# Substitutions in a minibinder against a DUF7674 protein

The target is a DUF7674 domain-containing protein from Burkholderiales.

Target sequence: MDPVVALYQSVKEKFPALSVRADAFHKTRWEDMLDIGAEYAWFEALADALNDEMRRGIPYQTHKALFEYIAGAYTAGSTAVKQCIDVSFVENLFWQIPSERCAPYWKAVPSAIKELYLDFHHREP

Starting binder sequence: KKEIIEDIIRYIADNAEEVDADEAAEYMVEKYVGPGAEAEETGLTAEQIAYHAQTLYRRMTRAPNYSEEVVAAVYQ

A model of the two together, with the target as the first chain:
Amino acid sequence: MDPVVALYQSVKEKFPALSVRADAFHKTRWEDMLDIGAEYAWFEALADALNDEMRRGIPYQTHKALFEYIAGAYTAGSTAVKQCIDVSFVENLFWQIPSERCAPYWKAVPSAIKELYLDFHHREP
Amino acid sequence: KKEIIEDIIRYIADNAEEVDADEAAEYMVEKYVGPGAEAEETGLTAEQIAYHAQTLYRRMTRAPNYSEEVVAAVYQ
Repeated sequence: MDPVVALYQSVKEKFPALSVRADAFHKTRWEDMLDIGAEYAWFEALADALNDEMRRGIPYQTHKALFEYIAGAYTAGSTAVKQCIDVSFVENLFWQIPSERCAPYWKAVPSAIKELYLDFHHREP
Repeated sequence: KKEIIEDIIRYIADNAEEVDADEAAEYMVEKYVGPGAEAEETGLTAEQIAYHAQTLYRRMTRAPNYSEEVVAAVYQ
């Protein structure tokens, strides 16, 4: 099985409520236009869902397990999984979220996620 | 709509060394919604086409494994 597809399936199994919200963001962006790489693109929508949680003031603790799972998958993952987490998920995380809503998450996310974010954006959110 | 996405992937695969994300988006918007475009009812707005071109450009240039997979599917 494609390791990105495997990660996608495991996230949906372990975090179904957030994943349903991510599914809605994915459908809004891509509809049925992607057959190949849809699971890769879905991680952009997972970040959308988490960004919306931040915007609504949901505390980091509610999603701590998800962030730890993603960081573990990054550390242990194949090159394809690492690229997906970096390029699809982390690049979109914190996008257009006010600093006061980002700060509790930024302080607490695993270092692997912070490093990826800083490597691409060259600033804190 | 899938045909437009596949065309964007082909364009990026062929031209990524010569254009950036914004240039790819401008080309695709002009092709499908610009003056002289033949397909008036693509189902996508200029903003949607620009978003997809820019997003696919960044993914394909930053994630070689992703790029290889989608290019193989489009050309196979």

Every structure and change in binding described here is computed, and none is measured.

## The acidic patch at target Asp86 and the flanking contacts

Binder Arg62 forms salt bridges with target Asp86 and Glu91 and rests against Val87 and Phe120. How does R62K look for binding? Poor: predicted binding deteriorates, and the starting design remains the parent sequence. No reliable bound arrangement emerges. Lysine keeps the charge, so arginine's reach or its broad guanidinium group probably matters.

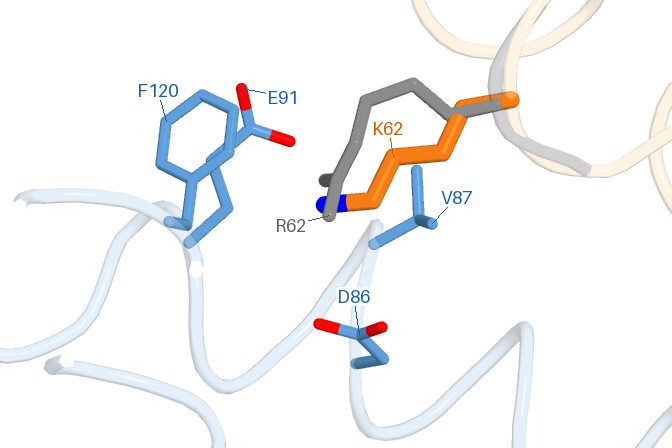
R62K overlaid on the parent pose, with the old side chain gray, the new one orange, and target Asp86, Val87, Glu91 and Phe120 blue. Here and below, any dashes link polar atoms that lie close in one sampled model; only those that persist from model to model count as bonds in the text.

Binder Lys1 pairs with target Glu31 and touches Met33. Does K1D outperform the parent sequence? No, it is predicted to underperform. Its placement is uncertain, but aspartate plausibly turns attraction to this acidic target loop into repulsion.

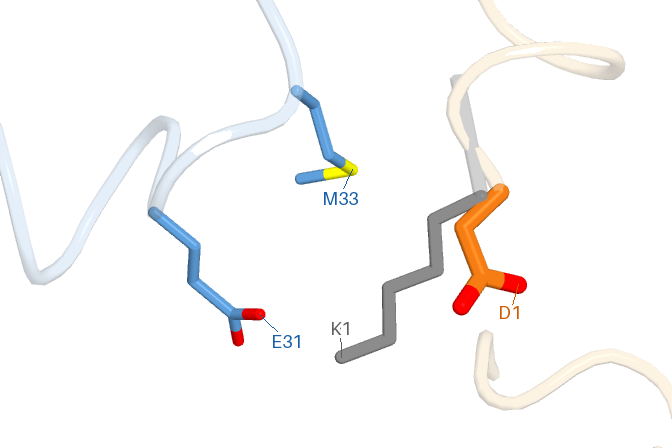
K1D on the parent pose, beside target Glu31 and Met33.

Binder Tyr66 lies against target Gly37 and Tyr40, and binder Ala73 against target Ile36. Which binds more tightly, Y66A/A73D or the parent sequence? The parent, by prediction. The variant cannot be placed confidently. Removing a ring or putting a charge beside isoleucine could each be responsible.

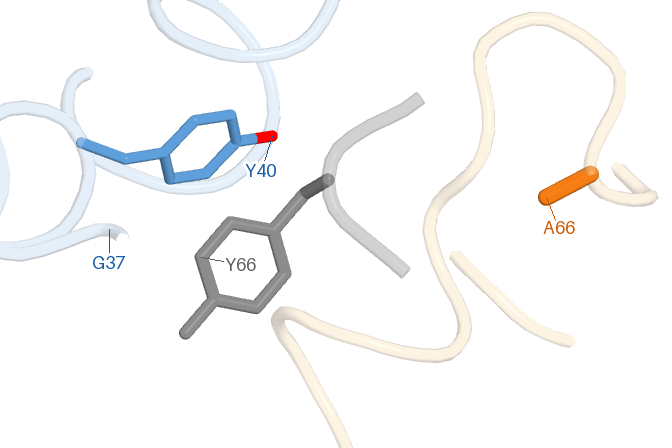
Y66A on the parent pose, with target Gly37 and Tyr40.

R62V replaces the binder arginine that bridges target Asp86 and Glu91. Does it leave binding unchanged? No, computed binding goes down, with no dependable pose. Valine is short and neutral, and presumably cannot engage those carboxylates.

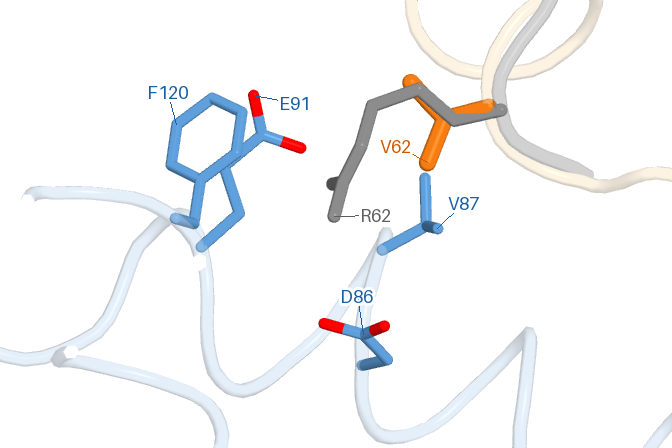
R62V on the parent pose, among target Asp86, Val87, Glu91 and Phe120.

Binder Lys2 touches target Asp32 and Met33 and pairs with Asp35, while binder Ile5 also meets Met33. Is K2I/I5P an improvement? No, it is a predicted step backward. The new contacts are unresolved, but isoleucine cannot form the salt bridge, and proline may disrupt the binder's first helix.

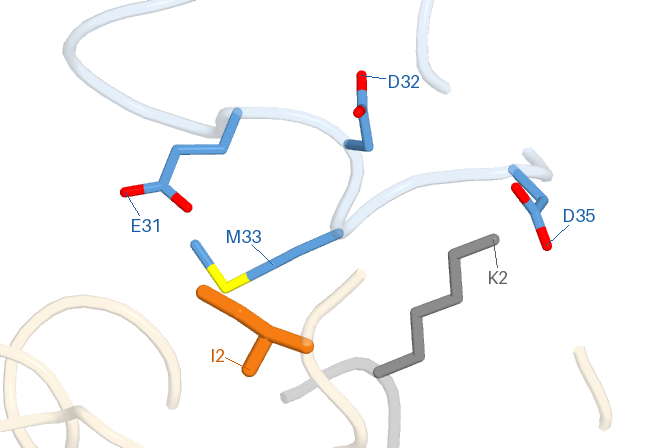
K2I on the parent pose, near target Glu31, Asp32, Met33 and Asp35.

Binder Pro64, at the start of the fourth helix, only grazes target Gln83. Does binding survive P64L intact? No, it weakens in the prediction, and no convincing complex appears. So faint a contact explains little, though proline may help set the helix's position.

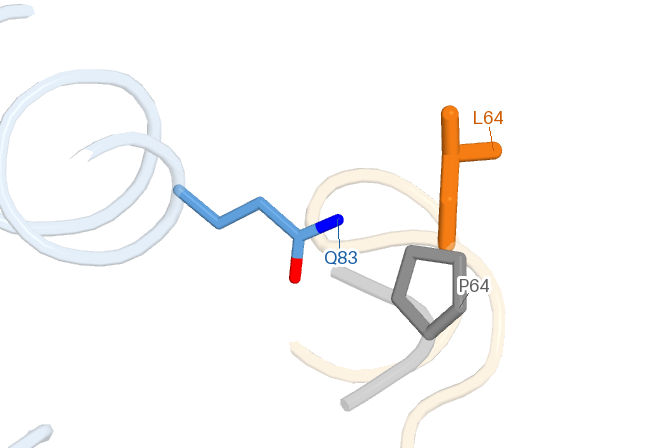
P64L on the parent pose, next to target Gln83.

## Around target Tyr40, Trp30 and Val87

Binder Tyr66, on the fourth helix, covers target Gly37 and Tyr40. How does Y66F look? Promising: predicted binding improves, and this design becomes the parent sequence. Phe66 keeps those contacts, and binder Arg59 now reaches target Val87. The ring appears to be the useful part, with the hydroxyl dispensable.

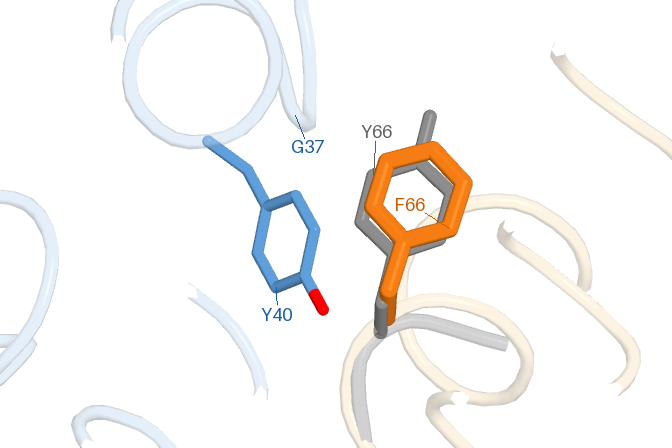
Y66F with target Gly37 and Tyr40.

Binder Ile9 brushes target Leu34, and binder Leu56 leans on target Trp30. Does I9L/L56R outperform the parent sequence? No, it is predicted to fall far short. There is no trustworthy pose. Swapping a nonpolar partner of Trp30 for a long, charged one is a plausible cause, although the substitutions are not tested separately.

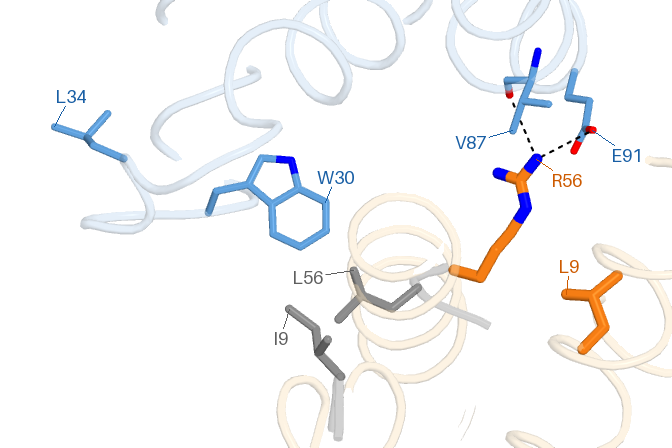
I9L/L56R with target Trp30, Leu34, Val87 and Glu91.

R62I puts isoleucine where the binder's arginine meets target Val87, Phe120 and the adjacent acids. Which binds more tightly, variant or parent sequence? The parent, by a wide computed margin. The variant finds no clear placement, suggesting that hydrophobic bulk cannot replace the salt bridges.

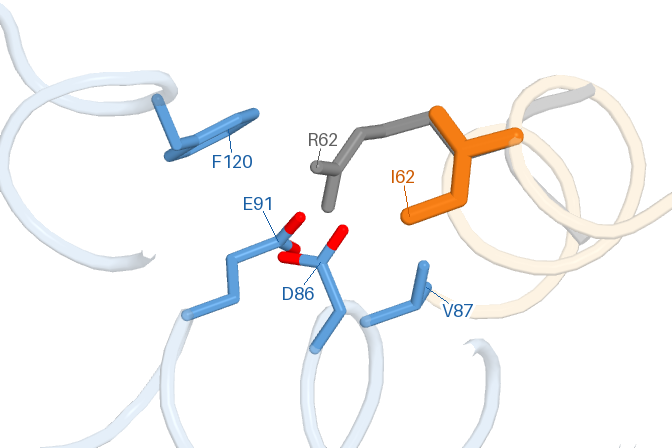
R62I on the parent pose, with target Asp86, Val87, Glu91 and Phe120.

Binder Ile5 touches target Met33, while binder Asn65 contacts target Ala80 and makes a backbone hydrogen bond with Gln83. Does I5L/N65L leave binding unchanged? No, predicted binding drops sharply. Leucine may fit poorly at either site, but without a reliable structure the cause stays open.

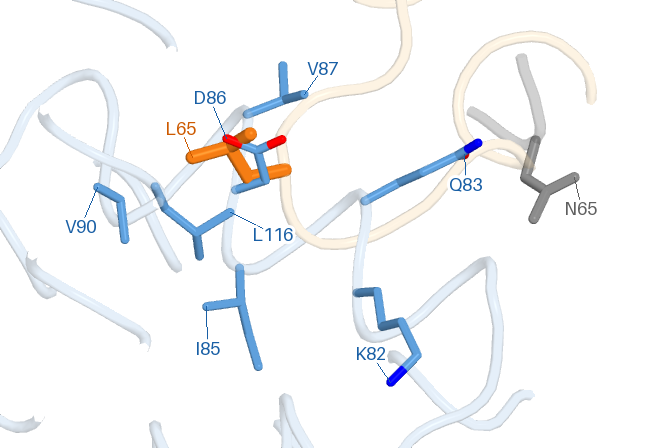
N65L on the parent pose, near target Lys82, Gln83, Asp86 and Val87.

Binder Arg59, on the third helix, lies across target Tyr40, Ala41 and Val87 and forms a salt bridge with Glu44. Is R59F an improvement? Yes, a large predicted one, and it joins Y66F in the parent sequence. Phe59 nestles among the same target residues and Ser88. Binder Arg58 takes up the bridge to Glu44 and hydrogen-bonds to the Val87 backbone. Binder Tyr51 also settles against Glu44, while binder Ala63 leaves target Gln83. This largely nonpolar site probably suits a ring better, especially when a neighbor can satisfy the acid.

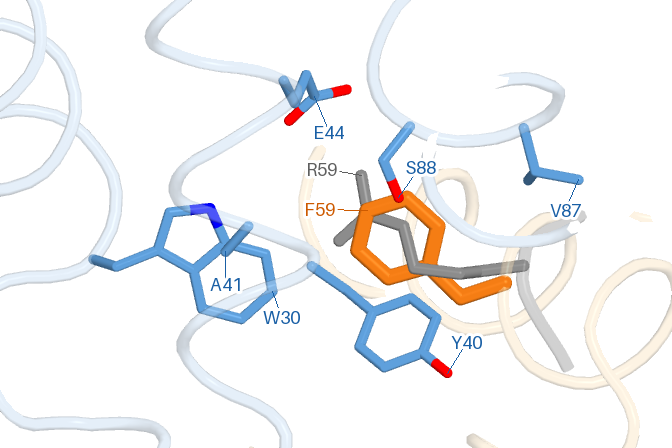
R59F among target Trp30, Tyr40, Ala41, Glu44, Val87 and Ser88.

Binder Arg62 still pairs with target Asp86 and Glu91 in this parent. Does binding survive R62L intact? No, it is predicted to weaken greatly, leaving the pose uncertain. Leucine branches differently from valine and isoleucine, so the missing guanidinium is the likelier common cause.

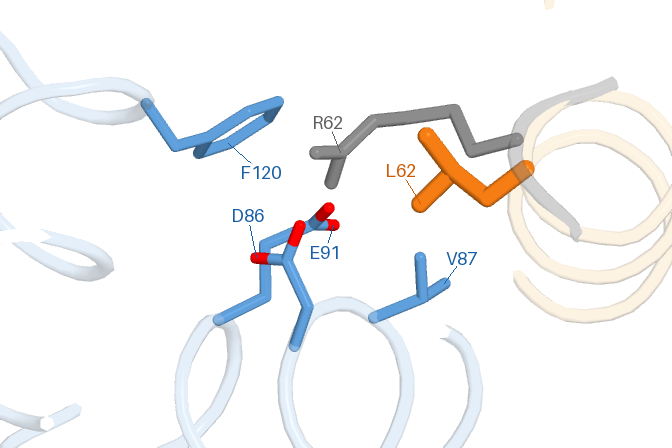
R62L on the parent pose, facing target Asp86, Val87, Glu91 and Phe120.

## The binder's fourth helix and its neighbors

Binder Asn65 touches target Ala80, and binder Glu69 sits near the like-charged target Asp2. How does N65A/E69K look? Promising: modelled binding improves, and both substitutions are carried forward. Lys69 forms salt bridges with target Asp2 and Glu39 and lies along Ile36. Ala65 only skims target Tyr40 and Ala80, and binder Ala63 gains contact with Tyr40. Turning repulsion into attraction is a reasonable explanation, but neither substitution can be credited alone.

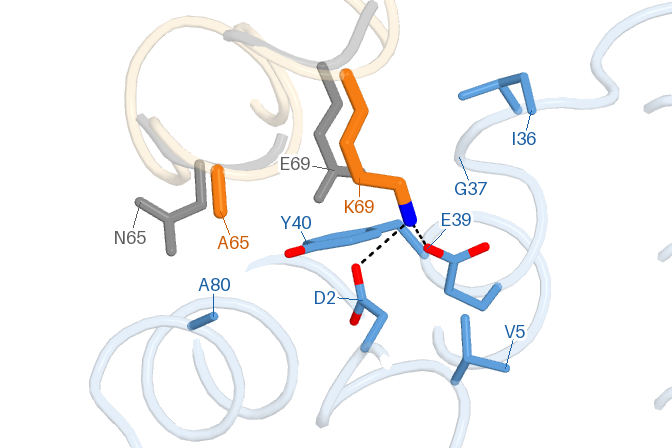
N65A/E69K with target Asp2, Ile36, Glu39, Tyr40 and Ala80.

Binder Arg62 engages target Asp86, Glu91, Val87 and Phe120, while binder Pro64 just reaches target Gln83. Does R62S/P64G outperform the parent sequence? No, its predicted binding is far weaker. Ser62 retains only Val87, and Gly64 makes a backbone hydrogen bond with Gln83. Nearby binder alanines gain contacts, but binder Phe66 loses target Leu34 and binder Lys69 loses target Glu39. The lost salt bridges probably outweigh the gains, and glycine may also loosen the helix.

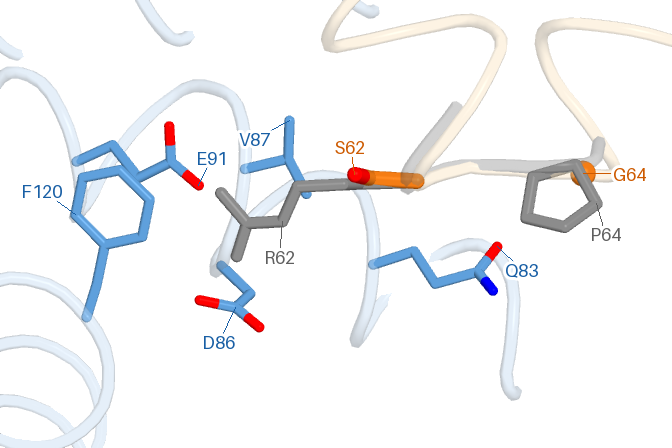
R62S/P64G with target Gln83, Asp86, Val87, Glu91 and Phe120.

Binder Lys2 rests on target Asp32 and Met33, and binder Lys69 pairs with target Asp2 and Glu39. Which binds more tightly, K2R/K69R or the parent sequence? Neither: they look about equivalent in the prediction, so the parent stays. Arg2 keeps Met33 and hydrogen-bonds to the Asp32 backbone, while Arg69 preserves the salt bridges. Either positive side chain seems adequate at these sites.

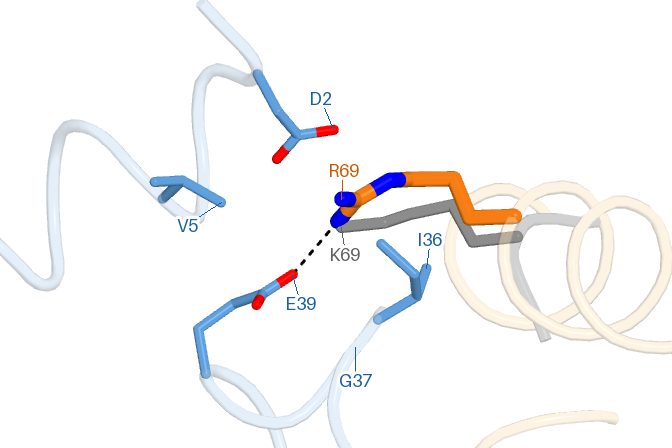
K69R with target Asp2, Val5, Ile36, Gly37 and Glu39.

Binder Phe66 contacts target Leu34, Gly37 and Tyr40. Does F66W leave binding unchanged? No, computed binding falls steeply. Yet Trp66 keeps those partners and adds a hydrogen bond to the Gly37 backbone, and binder Ala65 and Val70 gain contacts too. The contacts do not explain the loss. The site may prefer a compact, wholly nonpolar ring, which would also fit phenylalanine's advantage over tyrosine.

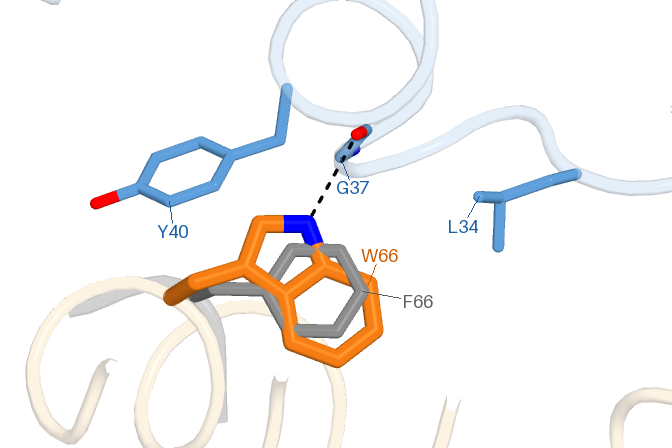
F66W with target Leu34, Gly37 and Tyr40.

Binder Ile5 meets target Met33, and binder Ala65 lightly touches target Tyr40 and Ala80. Is I5V/A65S an improvement? No, predicted binding is roughly on par, and the parent sequence is retained. Val5 keeps Met33, while Ser65 contacts Ala80 and hydrogen-bonds to target Tyr40 and Gln83. Binder Tyr51, Ala63 and Phe66 each lose some packing, which may offset those bonds.

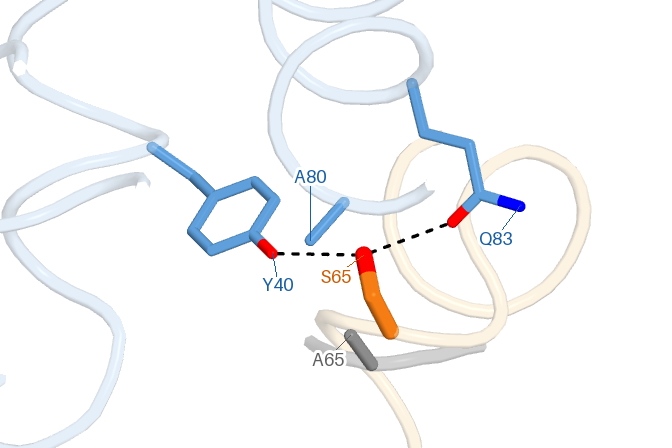
A65S with target Tyr40, Ala80 and Gln83.

## The whole interface

The best design is R59F/N65A/Y66F/E69K. It has a confidently modelled interface and is predicted to bind far better than the starting binder.

Final sequence: KKEIIEDIIRYIADNAEEVDADEAAEYMVEKYVGPGAEAEETGLTAEQIAYHAQTLYRFMTRAPAFSEKVVAAVYQ

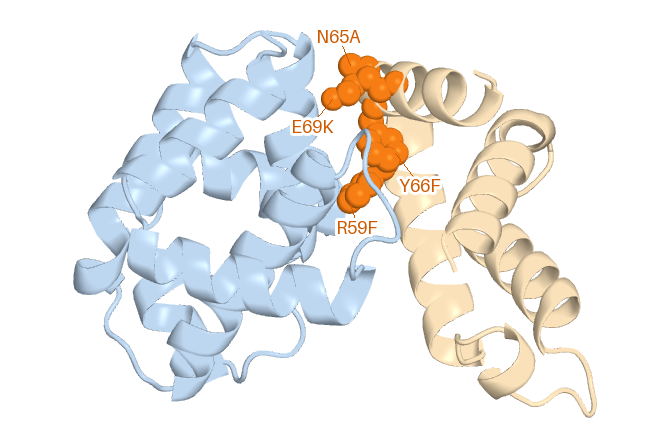
The final complex, with the target pale blue, the binder pale orange and the side chains that differ from the start as orange spheres.

The predictions favor a binder with nonpolar rings at the center and positive charges facing the target's acids. Phenylalanine suits binder position 59, against target Tyr40, Ala41 and Val87, and position 66, against target Leu34, Gly37 and Tyr40. Position 62 calls for arginine to engage target Asp86 and Glu91, as even lysine falls short. Position 69 appears to accept lysine or arginine opposite target Asp2 and Glu39, and position 65 a small residue such as alanine or serine. Binder Tyr51, His52, Thr55 and Leu56 surround target Trp30, and binder Arg58 bridges target Glu44 and Glu91, although none of these is varied alone.

The predictions argue against replacing binder Arg62, and against tryptophan at 66, aspartate at 1 and leucine at 64. Paired substitutions also suggest, less firmly, avoiding arginine at 56, aspartate at 73, leucine at 65 and proline within the first helix.